# Substitutions in a nanobody against a cyanobacterial DUF2605 protein

## Sequences and site

Target, a DUF2605 domain-containing protein from Cyanophyceae: MINPYFPEPDLFSVRLGPLLGDYHYWLSRSRSLLEFEKIDFLDTQQQSDLLGRVHQTLSEVIAARSLFKATYGQIGIELNLLETWHDLVSECWQIMIQLRLGQSN

Starting nanobody (VHH): EVQLVESGGGLVQPGGSLTLSCAASGSLLRFVLRAWYRQAPGKKRELVAGILPSNGTLYMDSVKGRFTISRDNAKNSVYLQMNSLRAEDTAVYYCAAQDGRSEDNILYWGQGTLVTVSS

Predicted starting complex, target first:
Amino acid sequence: MINPYFPEPDLFSVRLGPLLGDYHYWLSRSRSLLEFEKIDFLDTQQQSDLLGRVHQTLSEVIAARSLFKATYGQIGIELNLLETWHDLVSECWQIMIQLRLGQSN
Amino acid sequence: EVQLVESGGGLVQPGGSLTLSCAASGSLLRFVLRAWYRQAPGKKRELVAGILPSNGTLYMDSVKGRFTISRDNAKNSVYLQMNSLRAEDTAVYYCAAQDGRSEDNILYWGQGTLVTVSS
């Protein structure tokens, strides 16, 4: 269950509105997973640290969506910031896939 | 209650530089976004730049490469370094902050500081 629309860190090739929506959605799901389920291939500290990073990144994505709305879609987000968000969402995706494979196998 | 106080506005020649400051009352942990907006006569207020807890920054295309937003957490302050100023940068500049404790994306505003770019 791989998201085929997972964004590349290139503002010229990406529509920012849908991208921020995707980040918001996946980070929200990751937060819920990490808050309410024990991930058996992570120790307690690893899971707590990941949850902290997800919380911070989700709050940043929410603020960026607010700015996107306030500017009528005219903000530019630095590529390194998008890459940082992308890396975390990808990390969360990998954990979700690993959980599903462990459950199915 | 949150207070934001801008300073550093003034008259400057085209091509010149100016640094704006915004001090906030309270803890920086409360604000998830610190931003600068501006409003020129007869125009709507527009975003200029924003800074996030990660120190990630956002810029409108019209100021990218000329303006730099930064933060000093010890002073609860955000700065806007404005270089290569142009006449179209003339506006009242407002500091803004988003309260991170509410999903309503509530913004707090300062009273503004005037920047005039003129010969």

The site combines helical target residues (Q56, S59, E60, A63, A64, L67, T71, L81 and W85) with a short strand, I75 to I77, and its flanking loop residues Q74 and E78. The nanobody meets this surface through CDR1, CDR2 and the adjoining framework. Numbering is sequential along each chain and follows no antibody scheme.

All structures and effects described here are predictions of a structural model, plausible but untested by experiment. Each step alters the baseline, meaning the best design so far, and is compared with it.

## Step 1: L33→V

Binder L33, in CDR1, rests against target L67. Shortening it to valine greatly reduces predicted binding, and the variant has no reliable pose. Valine is also hydrophobic, but it branches closer to the backbone and probably cannot reach the target leucine.

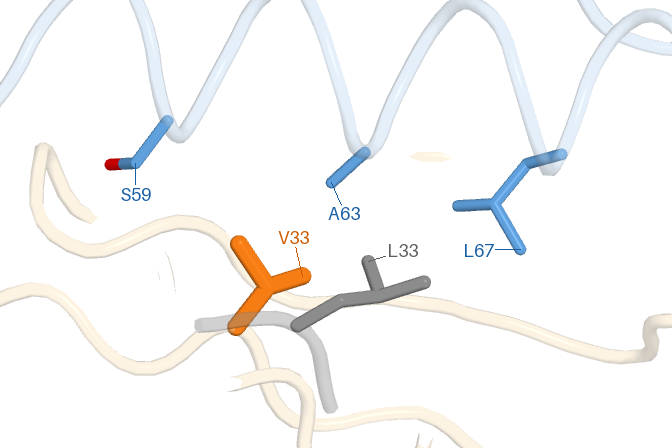
L33→V beside target S59, A63 and L67, with the old side chain in gray, the new one in orange and target residues in blue. Only one of the repeated predictions is pictured each time, with dashes for its possible hydrogen bonds; only those that persist from model to model count as bonds in the text.

## Step 2: S54→K

Lysine replaces CDR2 residue S54, which hydrogen-bonds to target E60 through its backbone and its side chain. The substitution is predicted to weaken binding sharply. No dependable complex emerges. Although lysine complements glutamate in charge, its long side chain probably cannot reproduce the close geometry of the serine hydroxyl.

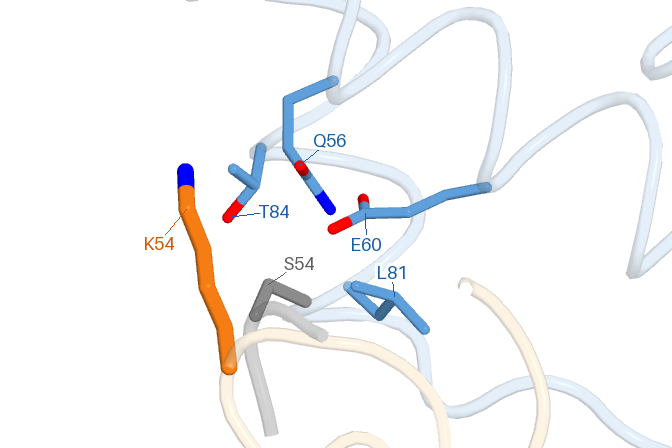
S54→K with target Q56, E60, L81 and T84.

## Step 3: D104→S

D104, in CDR3, has no lasting contact with the target and is changed to serine. Predicted binding is improved, and S104 enters the baseline. The serine makes no lasting contact either, so the contacts do not explain the gain. Removing a negative charge might ease the approach to a site that carries glutamates.

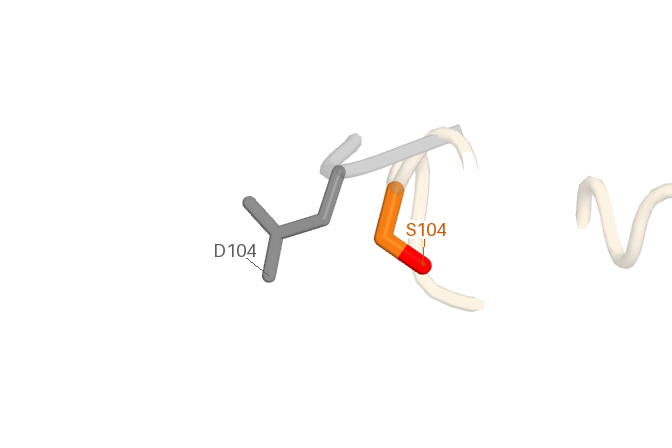
D104→S, with the old binder laid onto the new pose and no target residue near enough to draw.

## Step 4: L58→V

Binder L58, in CDR2, lies against I77 of the target strand. With valine in its place, predicted binding is much reduced. The model cannot place this variant with confidence. The likely cause is lost reach, since a side chain one carbon shorter would cover less of the nonpolar surface of target I77.

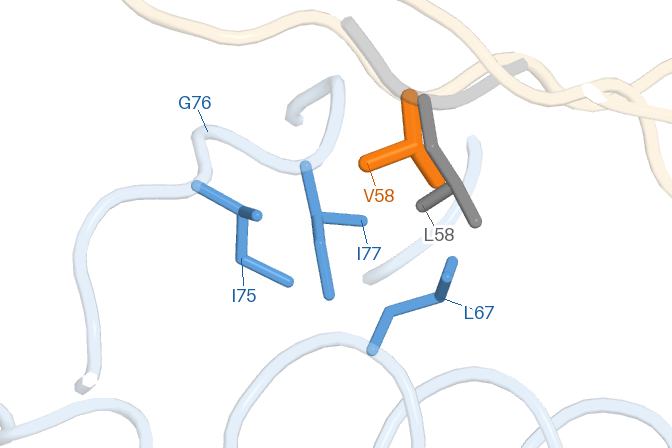
L58→V with target L67, I75, G76 and I77.

## Step 5: G56→A

Alanine adds a methyl group to CDR2 residue G56, which only grazes target L81. This is predicted to weaken binding severely, and the pose becomes uncertain. So faint a contact hardly explains the loss. Glycine permits backbone angles that other residues disfavor, and the CDR2 turn may depend on them.

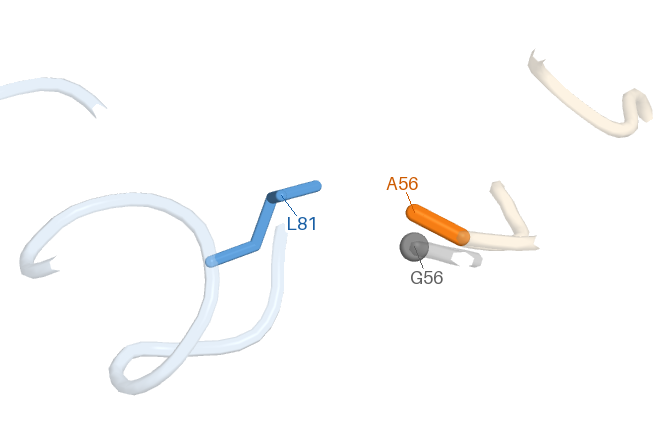
G56→A beside target L81.

## Step 6: P53→Q

In the baseline, the ring of CDR2 residue P53 sits against target Q56 and E60. Glutamine at this position is predicted to strengthen binding and is carried forward.

In place of the ring contacts, binder Q53 forms a backbone hydrogen bond to target E60, and binder V32 gains contact with the same glutamate. Proline lacks an amide hydrogen, so the benefit plausibly comes from supplying a backbone donor to the carboxylate, more than from the glutamine side chain itself.

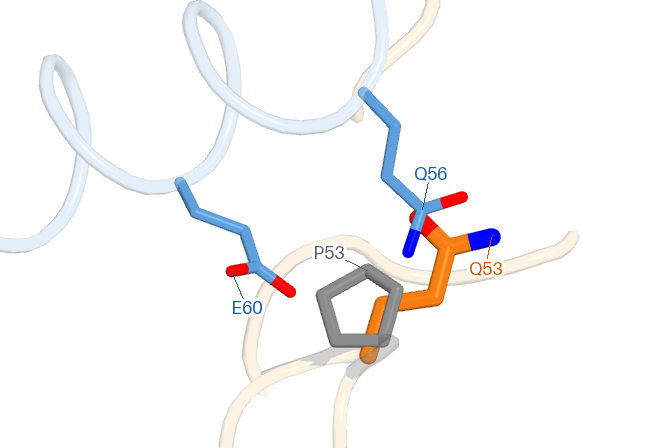
P53→Q with target Q56 and E60.

## Step 7: S54→K

Lysine is now tried next to the binder's new Q53, where S54 still bonds to target E60 through backbone and hydroxyl. Predicted binding is again greatly reduced, with no trustworthy pose. The neighboring backbone bond apparently cannot make up for replacing the serine.

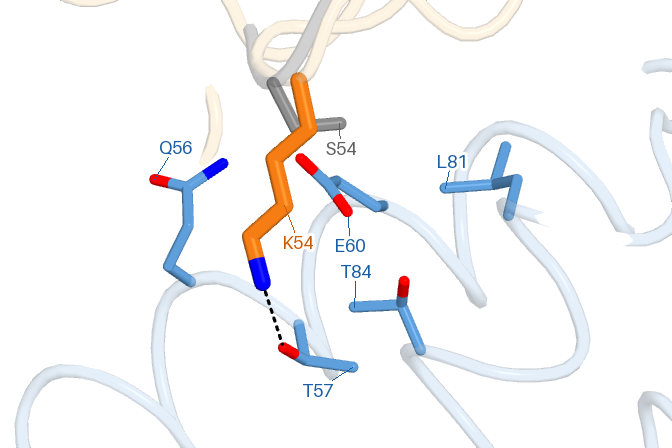
S54→K with target Q56, T57, E60, L81 and T84.

## Step 8: V32→S

V32, in CDR1, fits against target S59, E60 and A63. Exchanging it for serine is predicted to weaken binding markedly. Binder S32 still meets target S59 but loses E60 and A63. A small polar side chain probably leaves uncovered the stretch of helix that the valine methyl groups occupy.

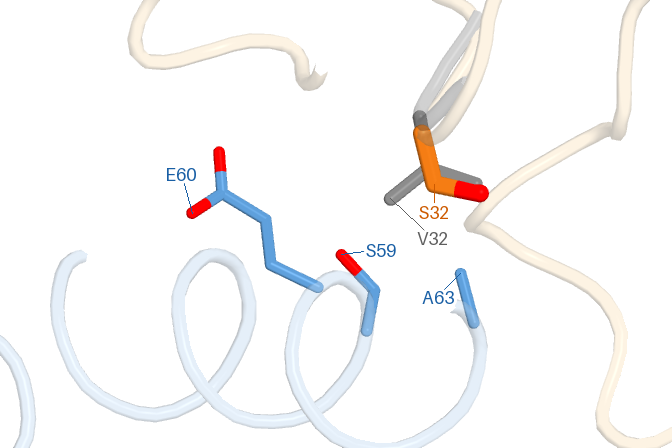
V32→S with target S59, E60 and A63.

## Step 9: V32→D

Aspartate is placed at the same binder position, where valine touches target S59, E60 and A63. Predicted binding is strongly reduced, and no convincing arrangement of the complex is found. Like serine, aspartate removes nonpolar surface. It would also put a negative charge beside target E60, which probably adds repulsion.

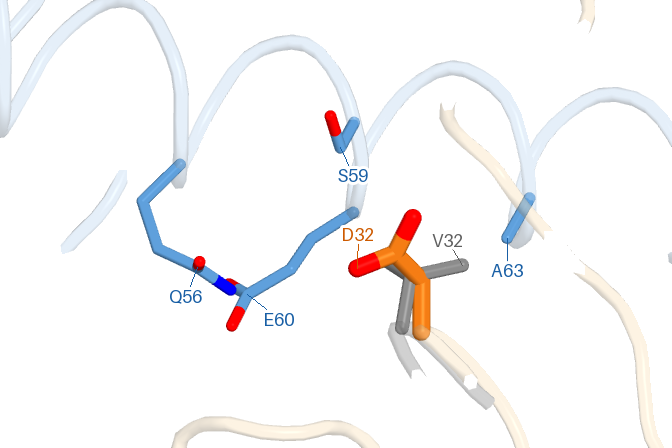
V32→D with target Q56, S59, E60 and A63.

## Step 10: S54→I

Binder S54, the hydrogen-bonding partner of target E60, becomes a branched, nonpolar isoleucine. The result is a large reduction in predicted binding, without a reliable pose. Isoleucine and lysine differ in charge, but both are bulkier than serine and lack its hydroxyl, which suggests that the position needs a small hydrogen-bond donor.

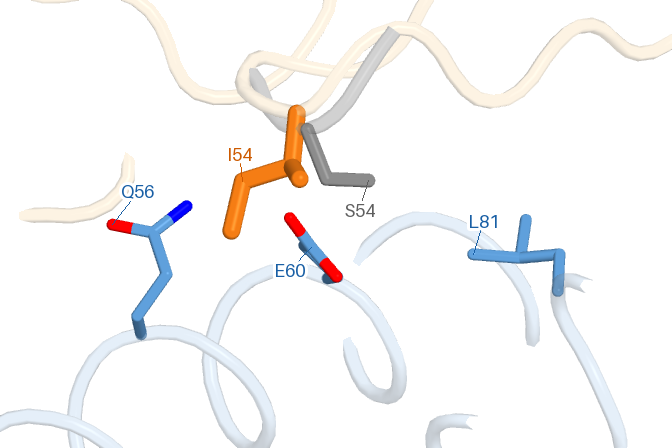
S54→I with target Q56, E60 and L81.

## Step 11: L33→R

Arginine takes the place of binder L33, which contacts target L67. This substitution is predicted to weaken binding substantially, and the nanobody's placement is left in doubt. Arginine has the length that valine lacks but brings a charge to a hydrophobic contact. The position therefore seems to require both reach and nonpolar character.

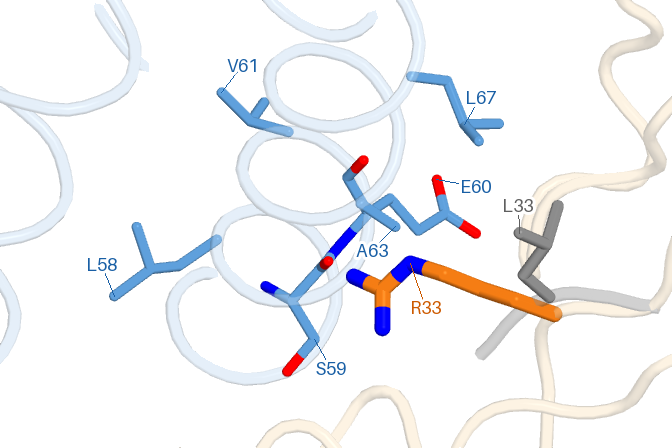
L33→R, with the variant laid onto the earlier design's pose near target residues including S59, E60, A63 and L67.

## Step 12: G56→T and Q98→G

Binder G56, which brushes target L81, becomes threonine, while CDR3 residue Q98, in marginal contact with target A63, becomes glycine. Together they greatly reduce predicted binding.

Binder T56 settles against target L81, binder G98 has no persistent contact, and binder V32 loses target A63. The added packing is evidently not enough to offset the costs. Strain in the CDR2 turn would agree with the alanine result, but the effects of the two substitutions cannot be separated.

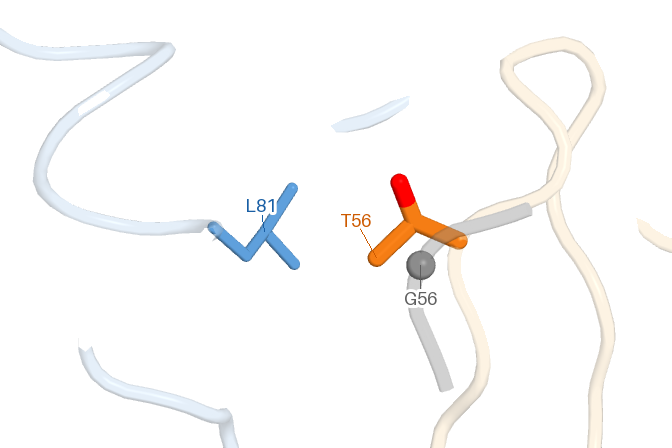
G56→T beside target L81.

## Step 13: G56→L

Leucine is introduced alone at binder G56, close to the lightly touched target L81. Predicted binding is reduced by a wide margin, and no well-defined pose results. Small, polar and large nonpolar replacements have all appeared in much poorer variants, consistent with a turn that needs glycine's flexibility or has little spare room.

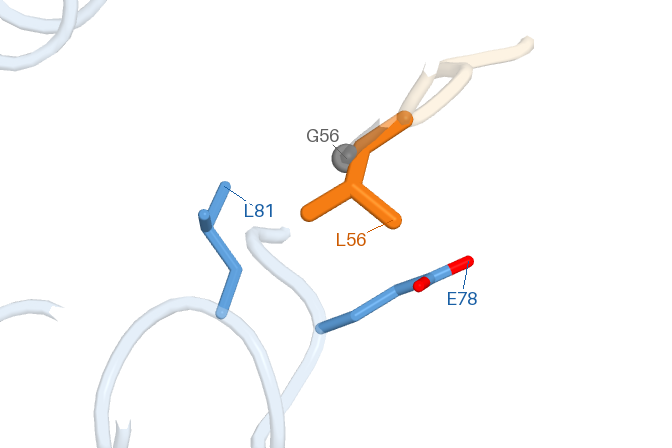
G56→L with target E78 and L81.

## Step 14: N105→T

N105, in CDR3, makes glancing contact with target I62 and is replaced by threonine. Predicted binding is essentially unchanged, so the baseline keeps asparagine. Binder T105 skims target S66 instead. Trading one peripheral contact for another appears to matter little.

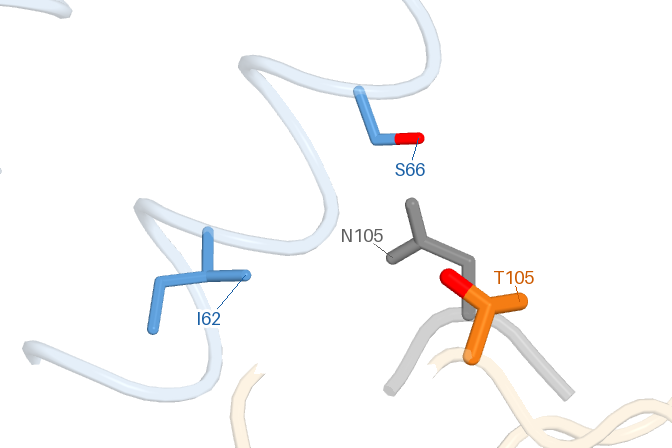
N105→T with target I62 and S66.

## Step 15: G100→Y and L107→D

Both substitutions lie in CDR3, where G100 just reaches target S59 and L107 has no stable target contact. With tyrosine and aspartate in their respective places, predicted binding is improved, and the pair joins the baseline.

Neither new residue holds a contact with the target, although binder framework residue D61 now lies against target Q74. The effect may be indirect, perhaps through the shape of CDR3, but the contacts do not establish a cause and neither substitution can be credited alone.

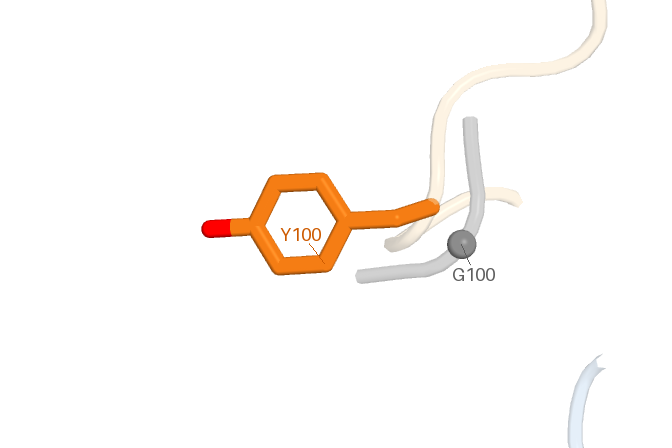
G100→Y, with no target residue close enough to be shown.

## Step 16: L52→N and Y59→S

Asparagine and serine replace two CDR2 residues: L52, which nestles against target E60 and W85, and Y59, whose backbone hydrogen-bonds to that of target G76. The combination is predicted to weaken binding greatly.

Binder N52 only grazes target E60 and A63, binder S59 holds no steady contact, and the nanobody shifts. Binder Q53 trades its backbone bond to target E60 for a hydrogen bond to target S59. Binder V32 and L47 lose target E60 and T71, respectively, while binder L33 gains target A63 and binder S54 bonds to target Q56. These new contacts seem a poor exchange for the hydrophobic packing and strand pairing, though either substitution or both could be responsible.

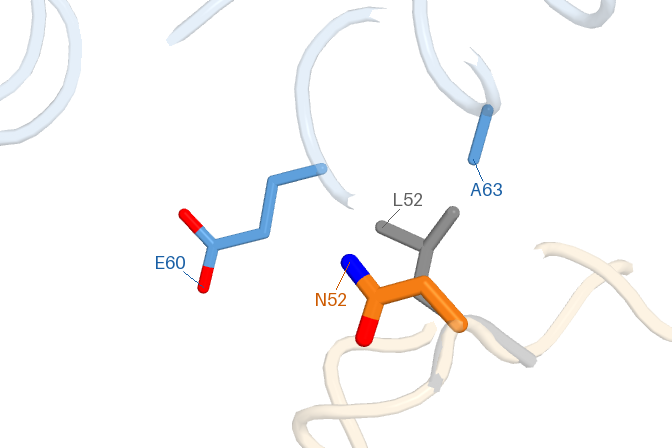
L52→N with target E60 and A63, the old binder laid onto the new pose.

## Final design: P53→Q, G100→Y, D104→S and L107→D

The best design overall is the baseline from step 15: EVQLVESGGGLVQPGGSLTLSCAASGSLLRFVLRAWYRQAPGKKRELVAGILQSNGTLYMDSVKGRFTISRDNAKNSVYLQMNSLRAEDTAVYYCAAQDYRSESNIDYWGQGTLVTVSS

Its predicted binding is greatly improved over the starting nanobody, and its interface is modelled with confidence. Of the substituted residues, only Q53 contacts the target steadily.

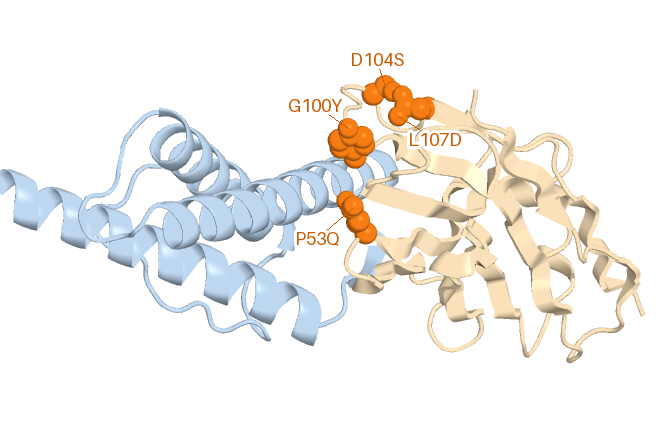
The whole final complex, with the target in pale blue, the binder in pale orange and side chains that differ from the start as orange spheres.

## What the target wants from a binder

The predictions favor a CDR2 that presents hydrogen-bond donors to target E60, with a backbone amide at binder position 53 and a small hydroxyl side chain at 54. Glycine is preferred at binder position 56, probably for the shape of the turn.

Around this polar center they favor aliphatic side chains of matching length: binder V32 against target S59 and E60, binder L33 against target L67, and binder L58 against target I77. Binder L52, against target E60 and W85, probably belongs with them, although it is varied only in a pair.

The modelled interface also uses backbone bonds from binder Y59 and D61 to target G76 and Q74, a hydrogen bond from binder T57 to target E78, and framework packing by L47 and M60 around target T71. None of these is tested in isolation. CDR3 makes little direct contact and appears to offer the most room for variation.

The predictions argue against shortening binder L33 or L58, placing a charge at 33, making 32 polar or acidic, putting a bulky residue at 54, and adding a side chain at 56.